The starting design is a 74-residue helical minibinder that lays its first two helices against a largely helical face of a luciferase-like monooxygenase from Nonomuraea.

Target sequence: MTERVKVGVVLPRPSDDPGEWLSDAVAFEAAGADALWVEHGAAPSLDPLTLTAALAALTYRSLLVVAVPEPSQPPVLATVERLSRGRLTLITGTTDVAGVGRWVSAAVPPGRAAWRETLRLAAERGDHGVLVPADPRLLDLLRNPDDPGGRHDLQLAQG

Starting binder sequence: SEPERAEEEIVDQFYEIFQSFRDPELLARLLFALRAFFSPASVARLARRLLARPGVGEEFRRLFERHLREVEAQ

Predicted structure:
């Protein structure tokens, strides 16, 4: 039994279409992302905690790591925590977040070989996970894990 | 009461978030998930507002109702 490198997806900042943003987030979880990472910045156009509540309601397994400047609405926070069912981590100003582990940013891989190399290097460094920007290319790689370093090689060999 | 007022504020903000949302399966999943934490009246009001949006036609309503029944049958 070996602990694998986790995959975190950095969602874009929410924009004028939060429905599509949420649909993309759900798609990444369904494809196997281990964490969804959200950075709202200093002047978000939508209330960060309320959007996080919606995200928590629509996801089931992924860790939700949400960077907010200052969460100060206790009833909303309580609701988000209930909807997240233990998956929520709020980051409020420190870069060292205990309990989240070491997550290292990586570029969107141009293809499967680069993706395998990204994961291999992260494993060699002992990283808990990699953070990759949300991108259709990443989504395709996650949905089709043909050779991310394991069992899926055997399935492809039949072709 | 204060809990009910906070609940309604959150549910109203969900309408703002989802008013452009066009996926009937995800909408059904959202509303079912909210039933575990919010009153049936608040969730029903949100559903009625979302189904009353411009561009929501009979096909969307039919698919939404089918997905909701499927989730409820779990």
């Amino acid at each position: 039994m070996t602990e694998r490198v986790k995959v975190g997806v950095v969602l874009p900042r929410p924009s004028d279409d939060p429905g599509e943003w949420l649909s993309d987030a759900v798609a990444f979880e369904a494809a196997g992302a281990d964490a969804l990472w959200v950075e709202h910045g200093a002047a978000p156009s939508l209330d960060p905690l309320t959007l996080t509540a919606a995200l928590a309601a629509l996801t089931y397994r992924s860790l939700l790591v949400v960077a907010v400047p200052e969460p100060s609405q206790p009833p909303v926070l309580a609701t988000v925590e209930r909807l997240s069912r233990g998956r929520l981590t709020l980051i409020t100003g420190t870069t060292d977040v205990a309990g989240v582990g070491r997550w290292v940013s990586a570029a969107v891989p141009p293809g499967r070989a680069a993706w395998r190399e990204t994961l291999r290097l992260a494993a060699e460094r002992g990283d808990h996970g990699v953070l990759v920007p949300a991108d259709p290319r990443l989504l395709d790689l996650l949905r089709n894990p043909d050779d991310p370093g394991g069992r899926h090689d055997l399935q492809l060999a039949q072709g | 009461s204060e809990p009910e007022r906070a609940e309604e504020e959150i549910v109203d903000q969900f309408y703002e978030i989802f008013q452009s949302f066009r996926d009937p399966e995800l909408l059904a999943r959202l509303l079912f998930a909210l039933r575990a934490f919010f009153s049936p009246a608040s969730v029903a009001r949100l559903a009625r507002r979302l189904l009353a949006r411009p561009g929501v036609g009979e096909e969307f309503r039919r698919l939404f109702e089918r997905h909701l029944r499927e989730v409820e049958a779990q």

On binder helix 1, Ile10, Phe14, Ile17 and Phe18 cover a mostly nonpolar stretch of the target, from Val76 and Thr79 through Thr50 and Ala54 to Pro18 and Leu22. On helix 2, Leu30, Ala33 and Phe37 rest against target Leu58, Ala57, Arg82 and Leu83. Binder Gln13, Ser20 and Arg29 form hydrogen bonds to target Thr50, Asp17 and Tyr60, respectively.

All structures here, and all judgments of whether binding rises, falls or stays level, are computed rather than measured. Each mutant is made from and compared with the current lead, which is initially the starting design.

## Mutant 1: L26H+F37V+L51I

With L26H+F37V+L51I applied, binding is predicted to be roughly maintained. His26 forms a hydrogen bond to target Ser23, which leucine only grazes. Val37 keeps the contacts with target Arg82 and Leu83 and adds Thr79, although binder Ile10 loses its own contact with that threonine. Binder position 51 makes no lasting contact with either side chain. None of these mutations is kept.

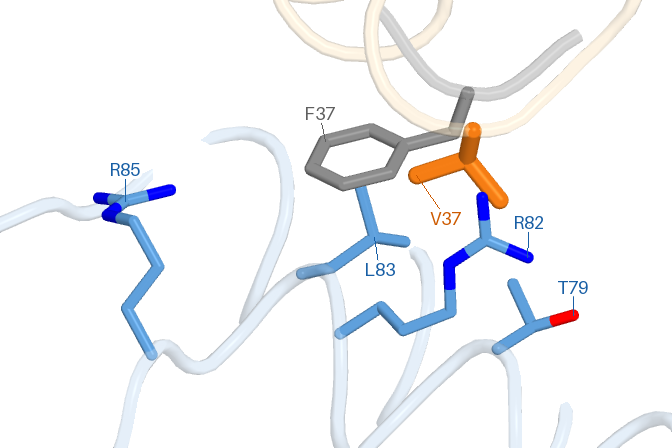
F37V beside target Thr79, Arg82, Leu83 and Arg85, with the old side chain gray, the new one orange and target residues blue. Only one of the repeated predictions is pictured each time, with dashes for its possible hydrogen bonds; some don't hold up in repeat predictions, and the text doesn't count them.

## Mutant 2: F18K

Under F18K, computed affinity goes down. Phe18, on helix 1, sits against target Leu22, Ala54 and Leu58, an entirely hydrophobic patch that probably offers nothing to compensate a buried charge. The lysine cannot be placed reliably, so its contacts are unknown. Phe18 stays.

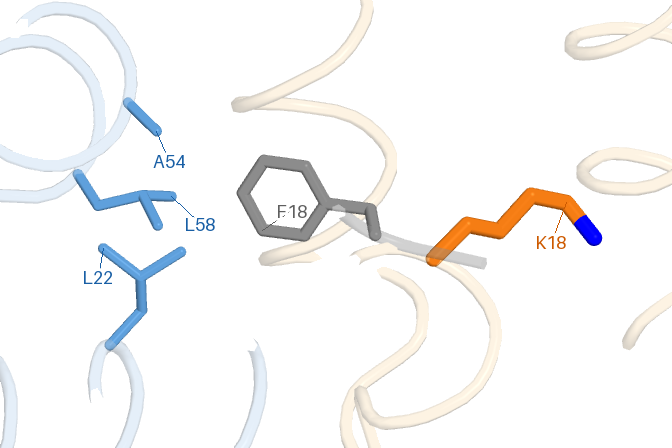
F18K with target Leu22, Ala54 and Leu58.

## Mutant 3: F32S+F37V+R45D

One would expect the F32S+F37V+R45D variant to bind far more tightly than the current lead. At the end of helix 2, the compact Val37 touches target Arg82 and Leu83, just as phenylalanine does. Binder positions 32, on helix 2, and 45, on helix 3, have no persistent target contact before or after.

The contacts do not explain so large a gain, and no single mutation can take the credit. All three are carried forward in the new lead.

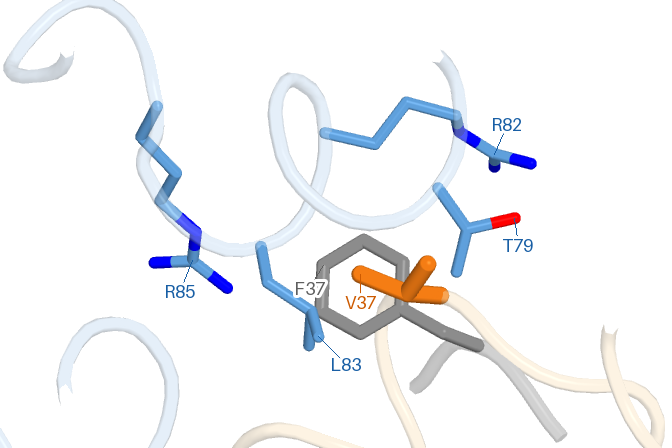
F37V with target Thr79, Arg82, Leu83 and Arg85.

## Mutant 4: A36L

Carrying A36L, the binder is predicted to attach about as firmly as before. This helix 2 position only skims target Arg82, even as leucine, so the added bulk seems to find little to cover. The backbone of binder Val37 gains a hydrogen bond to that arginine, while binder Arg29 stops resting on target Tyr60. The lead is unchanged.

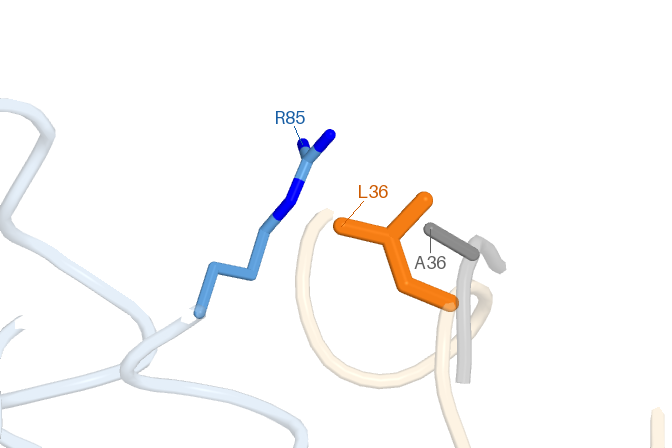
A36L with target Arg85.

## Mutant 5: L30W

Relative to the current lead, L30W greatly weakens the modelled association. Leu30, in the middle of helix 2, lightly touches target Ala57 and Leu58, whereas tryptophan presses against Leu58. Closer contact need not mean a better fit: the large indole may be hard to accommodate between the helices, though the contacts alone do not show this. Leu30 is retained.

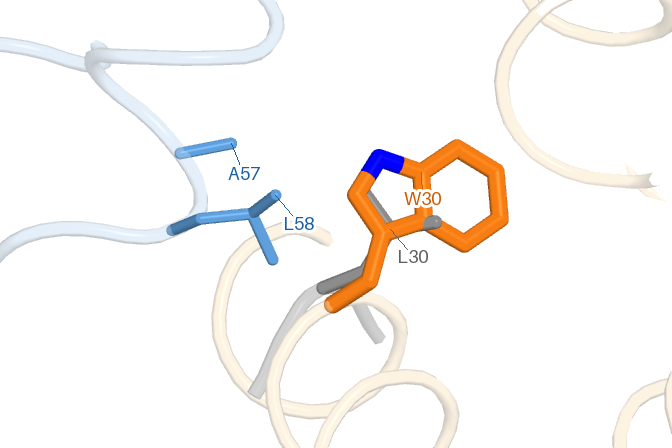
L30W with target Ala57 and Leu58.

## Mutant 6: I10M

With I10M applied, predicted binding is enhanced. Met10 preserves the helix 1 contacts with target Val76 and Thr79 and also reaches Thr50. Its longer, flexible chain plausibly spans this patch better than branched isoleucine. Elsewhere, binder Gln13 gains a hydrogen bond to the backbone of target Asp47, and binder Phe38 eases off target Thr79. I10M joins the lead.

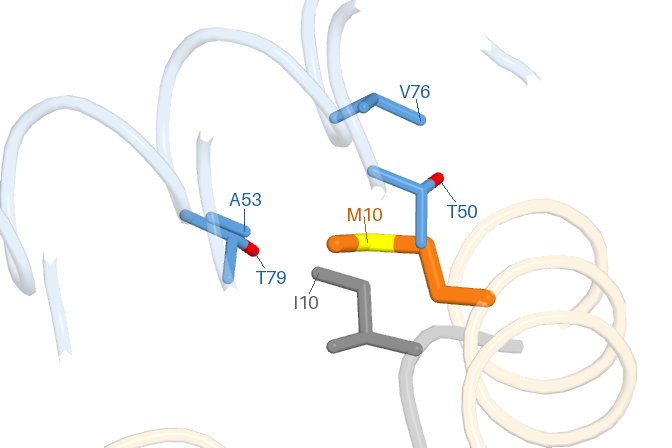
I10M with target Thr50, Ala53, Val76 and Thr79.

## Mutant 7: F21Y

Under F21Y, predicted affinity falls. Phe21, in the loop after helix 1, lies against target Gly19, Leu22 and Leu58. Tyrosine keeps the glycine contact and forms a hydrogen bond to target Ser23, but leaves both leucines. Binder Ser20 also loses its hold on target Pro18 and Gly19. The new polar bond apparently fails to repay these losses, and the mutation is dropped.

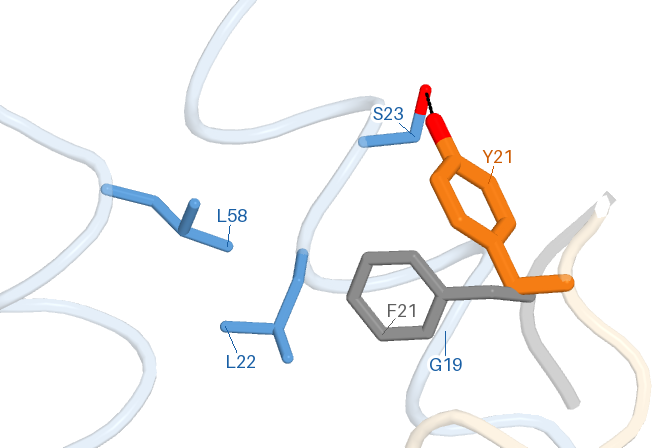
F21Y with target Gly19, Leu22, Ser23 and Leu58.

## Mutant 8: E2F

One would expect the E2F variant to bind more weakly than the current lead. Glu2, at the start of helix 1, just brushes target Pro75, and phenylalanine finds no stable partner. Farther along, binder Gln13 and Ser20 lose their bonds to the target backbone while other contacts form. Nothing at the mutated site clearly explains the decline. Glu2 stays.

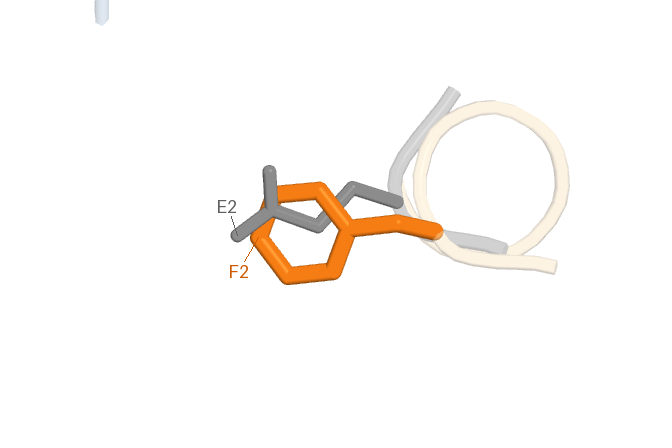
E2F, with the old binder laid onto the new pose and no target residue near enough to draw.

## Mutant 9: A36V+F38Y

Carrying A36V+F38Y, the binder is expected to attach far less firmly. Val36 keeps the backbone hydrogen bond that alanine makes to target Arg82 in the current lead. Tyr38, in the loop after helix 2, settles onto target Thr79, while binder Met10 loses that contact and binder Phe14 loses target Thr50. Tyrosine may compete with methionine for the same surface, but the effects of the two mutations cannot be separated. Neither is kept.

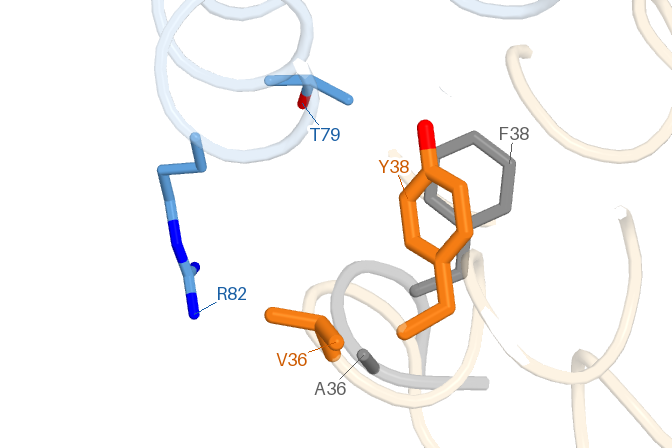
A36V+F38Y with target Thr79 and Arg82.

## Mutant 10: F14L+I17V+A36E

Relative to the current lead, F14L+I17V+A36E weakens the computed association. Leu14 holds target Thr50 and Ala54 but gives up Ala53. Val17 holds target Pro18 and Leu51 but falls short of Leu46. Glu36 loses the backbone bond to target Arg82 and forms no lasting salt bridge in its place. Each mutation removes a contact, so the blame cannot be assigned, and the lead stands.

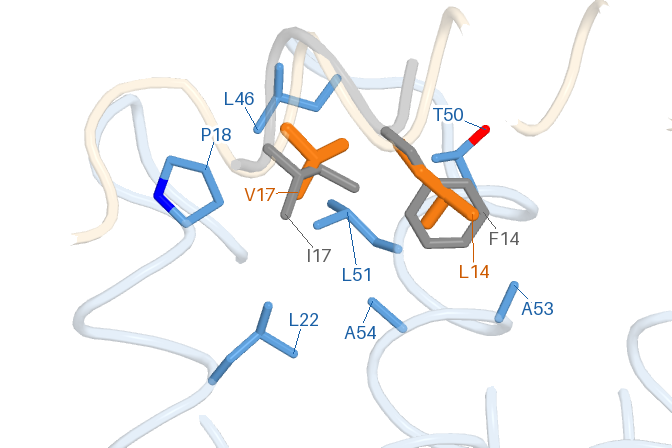
F14L and I17V with target Pro18, Leu46, Thr50, Leu51, Ala53 and Ala54.

## Mutant 11: Q13Y+S20K

With Q13Y+S20K applied, modelled binding is reduced. Tyr13, on helix 1, still touches target Thr50 but lacks glutamine's hydrogen bond to the Asp47 backbone. In the following loop, Ser20 nestles against target Pro18 and bonds to the Gly19 backbone, whereas lysine does neither. Losing these polar anchors probably accounts for the result, and both mutations are discarded.

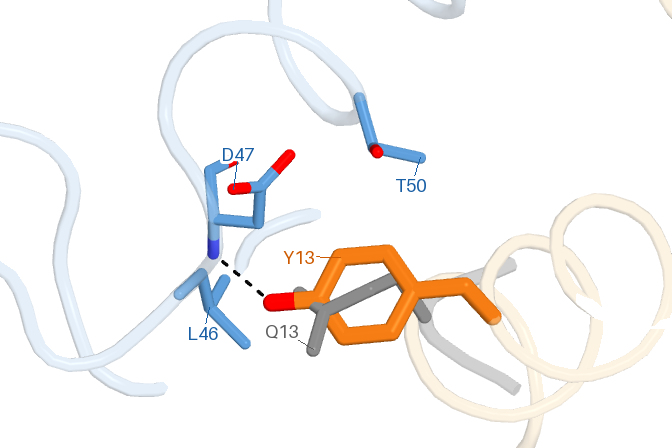
Q13Y with target Leu46, Asp47 and Thr50.

## Mutant 12: E2Q+L26F

Under E2Q+L26F, computed affinity drops sharply. Gln2 gives up only a faint touch on target Pro75. Early in helix 2, Leu26 contacts target Ser23 and Leu58, and phenylalanine trades the serine for target Leu22 and Val26. The rigid ring may fit awkwardly, or the charge of Glu2 may matter, but the contacts do not settle the question. The lead is unchanged.

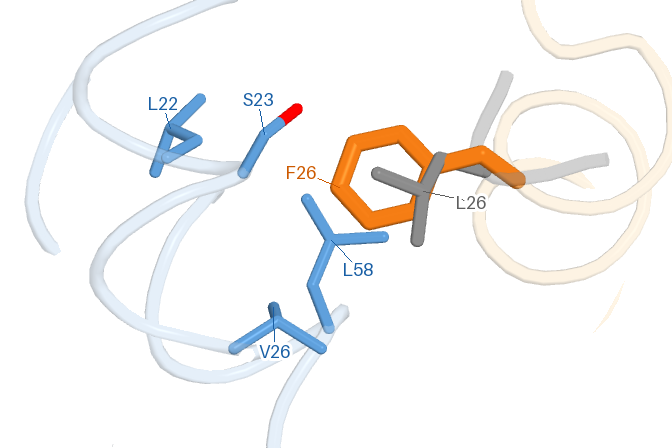
L26F with target Leu22, Ser23, Val26 and Leu58.

## Mutant 13: R29M+L30I

One would expect the R29M+L30I variant to bind far more weakly than the current lead. Arg29, on helix 2, lies against target Tyr60 and forms hydrogen bonds to it and to the Leu58 backbone. Methionine's side chain cannot donate such bonds and makes no lasting contact. Ile30 keeps target Leu58 but loses Ala54. The missing arginine network is a likely cause, though it is not tested alone. Neither mutation is kept.

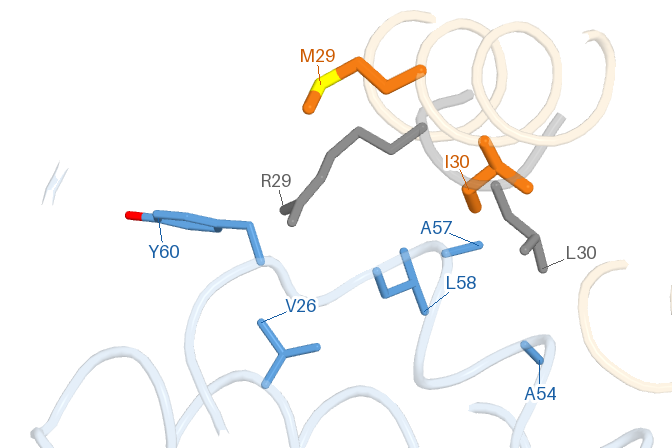
R29M+L30I with target Val26, Ala54, Ala57, Leu58 and Tyr60.

## Mutant 14: E9L+M10F

Carrying E9L+M10F, the binder is predicted to attach less firmly. Leu9 loses a marginal contact with target Gln73. Phe10 touches all of methionine's partners plus target Ala53 and Val80, yet binder Gln13 and Ser20 lose their bonds to the target backbone. The ring may shift how helix 1 sits, or trading a charged residue for an unpartnered leucine may be costly. The lead stands.

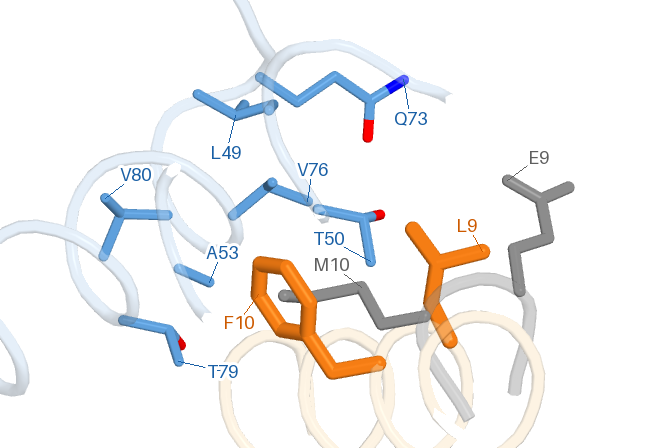
E9L+M10F with target Thr50, Ala53, Gln73, Val76, Thr79 and Val80.

## Mutant 15: Q13Y

Relative to the current lead, Q13Y greatly weakens the predicted association. Tyrosine again keeps target Thr50 and loses Asp47, and binder Ile17 slips off target Leu46. This time the mutation is isolated, which suggests that a slim amide suits the site much better than a bulky ring. The contacts do not explain why the loss is milder alongside S20K. Gln13 stays.

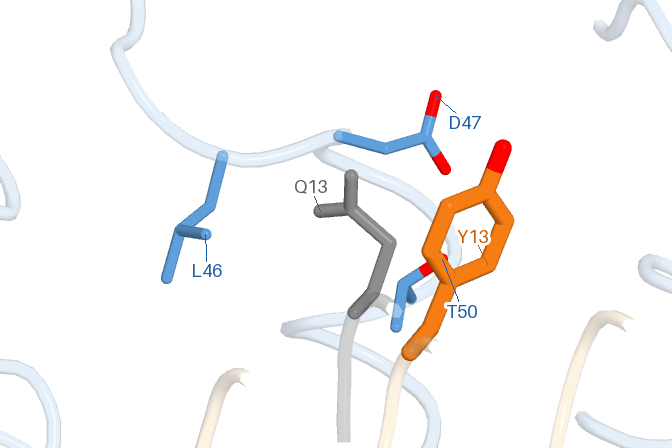
Q13Y with target Leu46, Asp47 and Thr50.

## Mutant 16: F14L+F21M

With F14L+F21M applied, binding is predicted to improve. Both new side chains touch less: Leu14 keeps target Thr50 and Ala54 without Ala53, and Met21 keeps only target Gly19. Their neighbors touch more, with binder Ile17 gaining target Thr50 and binder Phe18 gaining target Leu22 and Ala54.

Removing two rings may let the middle of helix 1 seat better, outweighing losses such as the bond from Gln13 to target Asp47. Since F14L also appears in the unsuccessful mutant 10, its value may depend on the surrounding residues. The pair is carried forward together.

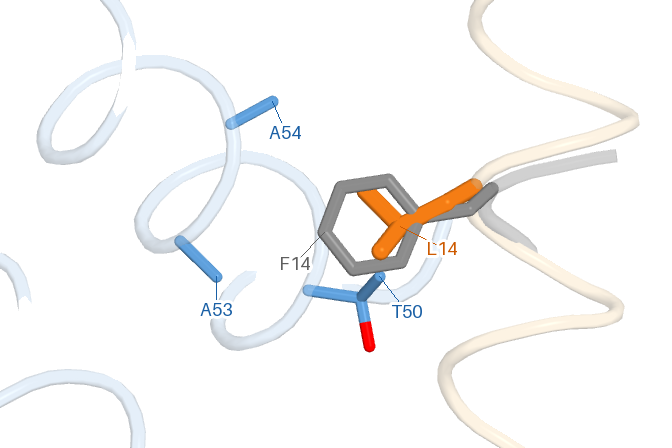
F14L with target Thr50, Ala53 and Ala54.

## Mutant 17: R22K

Under R22K, computed affinity holds roughly steady. Neither side chain at this loop position engages the target consistently, and the positive charge is preserved, so there is presumably little to disturb. The lead keeps Arg22.

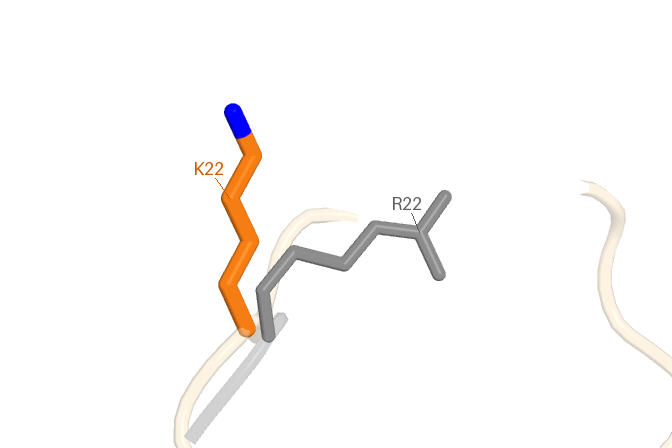
R22K, with no target residue near enough to draw.

## Mutant 18: A36G

One would expect the A36G variant to bind about as tightly as the current lead. Gly36 loses the backbone hydrogen bond to target Arg82, but the backbone of binder Val37 picks one up. The bond seems simply to move along by one residue, with alanine's methyl group contributing little. Ala36 stays.

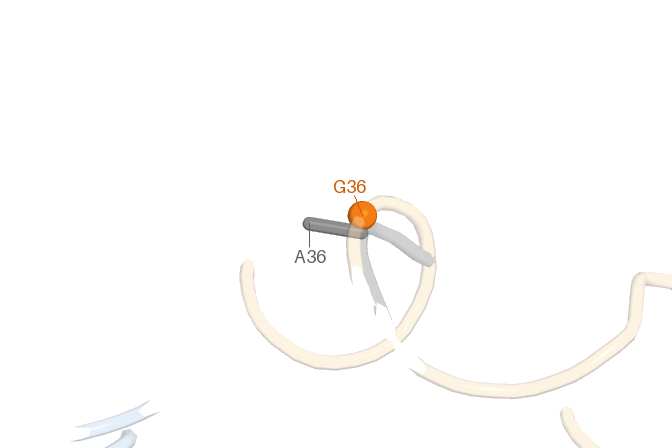
A36G, with no target residue near enough to draw.

## Mutant 19: E2A+I17V

Carrying E2A+I17V, the binder is expected to attach less firmly. Ala2 loses only a glancing contact with target Pro75. Ile17 spans target Pro18, Leu46, Thr50 and Leu51, while valine, one carbon smaller, reaches only Pro18. That lost packing is a plausible cause and agrees with mutant 10, although every mutant that replaces Glu2 also fares worse. Neither mutation is kept.

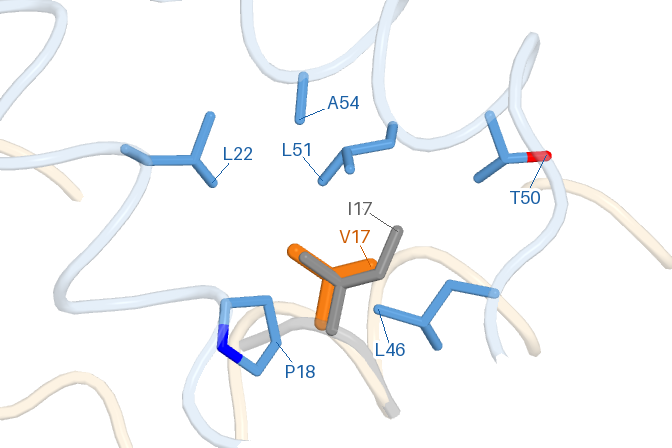
I17V with target Pro18, Leu22, Leu46, Thr50, Leu51 and Ala54.

## The final design and what the target favors

The best design is mutant 16, which carries I10M+F14L+F21M+F32S+F37V+R45D relative to the start. It is predicted to bind far better than the starting design, and its interface is modelled with confidence.

Final binder sequence: SEPERAEEEMVDQLYEIFQSMRDPELLARLLSALRAVFSPASVADLARRLLARPGVGEEFRRLFERHLREVEAQ

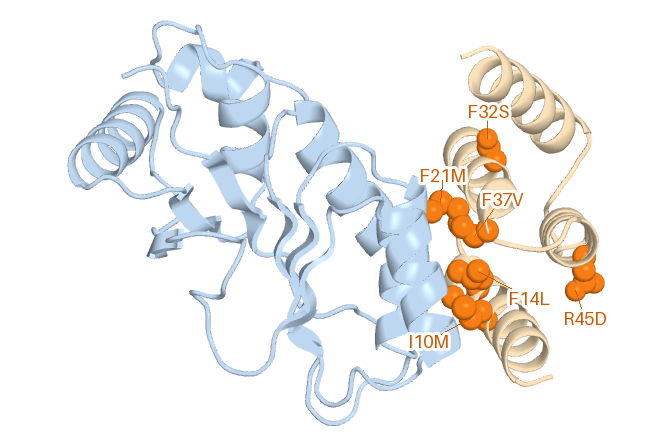
The whole final complex, with the target pale blue, the binder pale orange and side chains that differ from the start as orange spheres.

The predictions favor a hydrophobic ridge of well-matched side chains along binder helix 1. Flexible Met10 covers target Val76 and Thr79, Ile17 reaches target Pro18, Leu46, Thr50 and Leu51, and aromatic Phe18 lies on target Leu22, Ala54 and Leu58. Leu14 and Met21 are preferred, as a pair, to two phenylalanines. On helix 2, modest nonpolar residues (Leu26, Ala33, Leu34 and Val37) extend the interface from target Ser23 to Leu83.

Around this core, the favored design keeps Gln13 against target Thr50, small polar Ser20 bonded to target Asp17, and Arg29 bonded to target Tyr60 and the Leu58 backbone. Binder position 36 tolerates glycine or leucine, and position 22 tolerates lysine.

The predictions disfavor lysine at binder position 18, tyrosine at 13 or 21, tryptophan at 30 and phenylalanine at 2. With less certainty, because the mutations come in combinations, they also argue against shortening Ile17, replacing Arg29, or introducing phenylalanine at 10 or 26 or tyrosine at 38. Overall, they favor side chains that fit this surface over added aromatic bulk.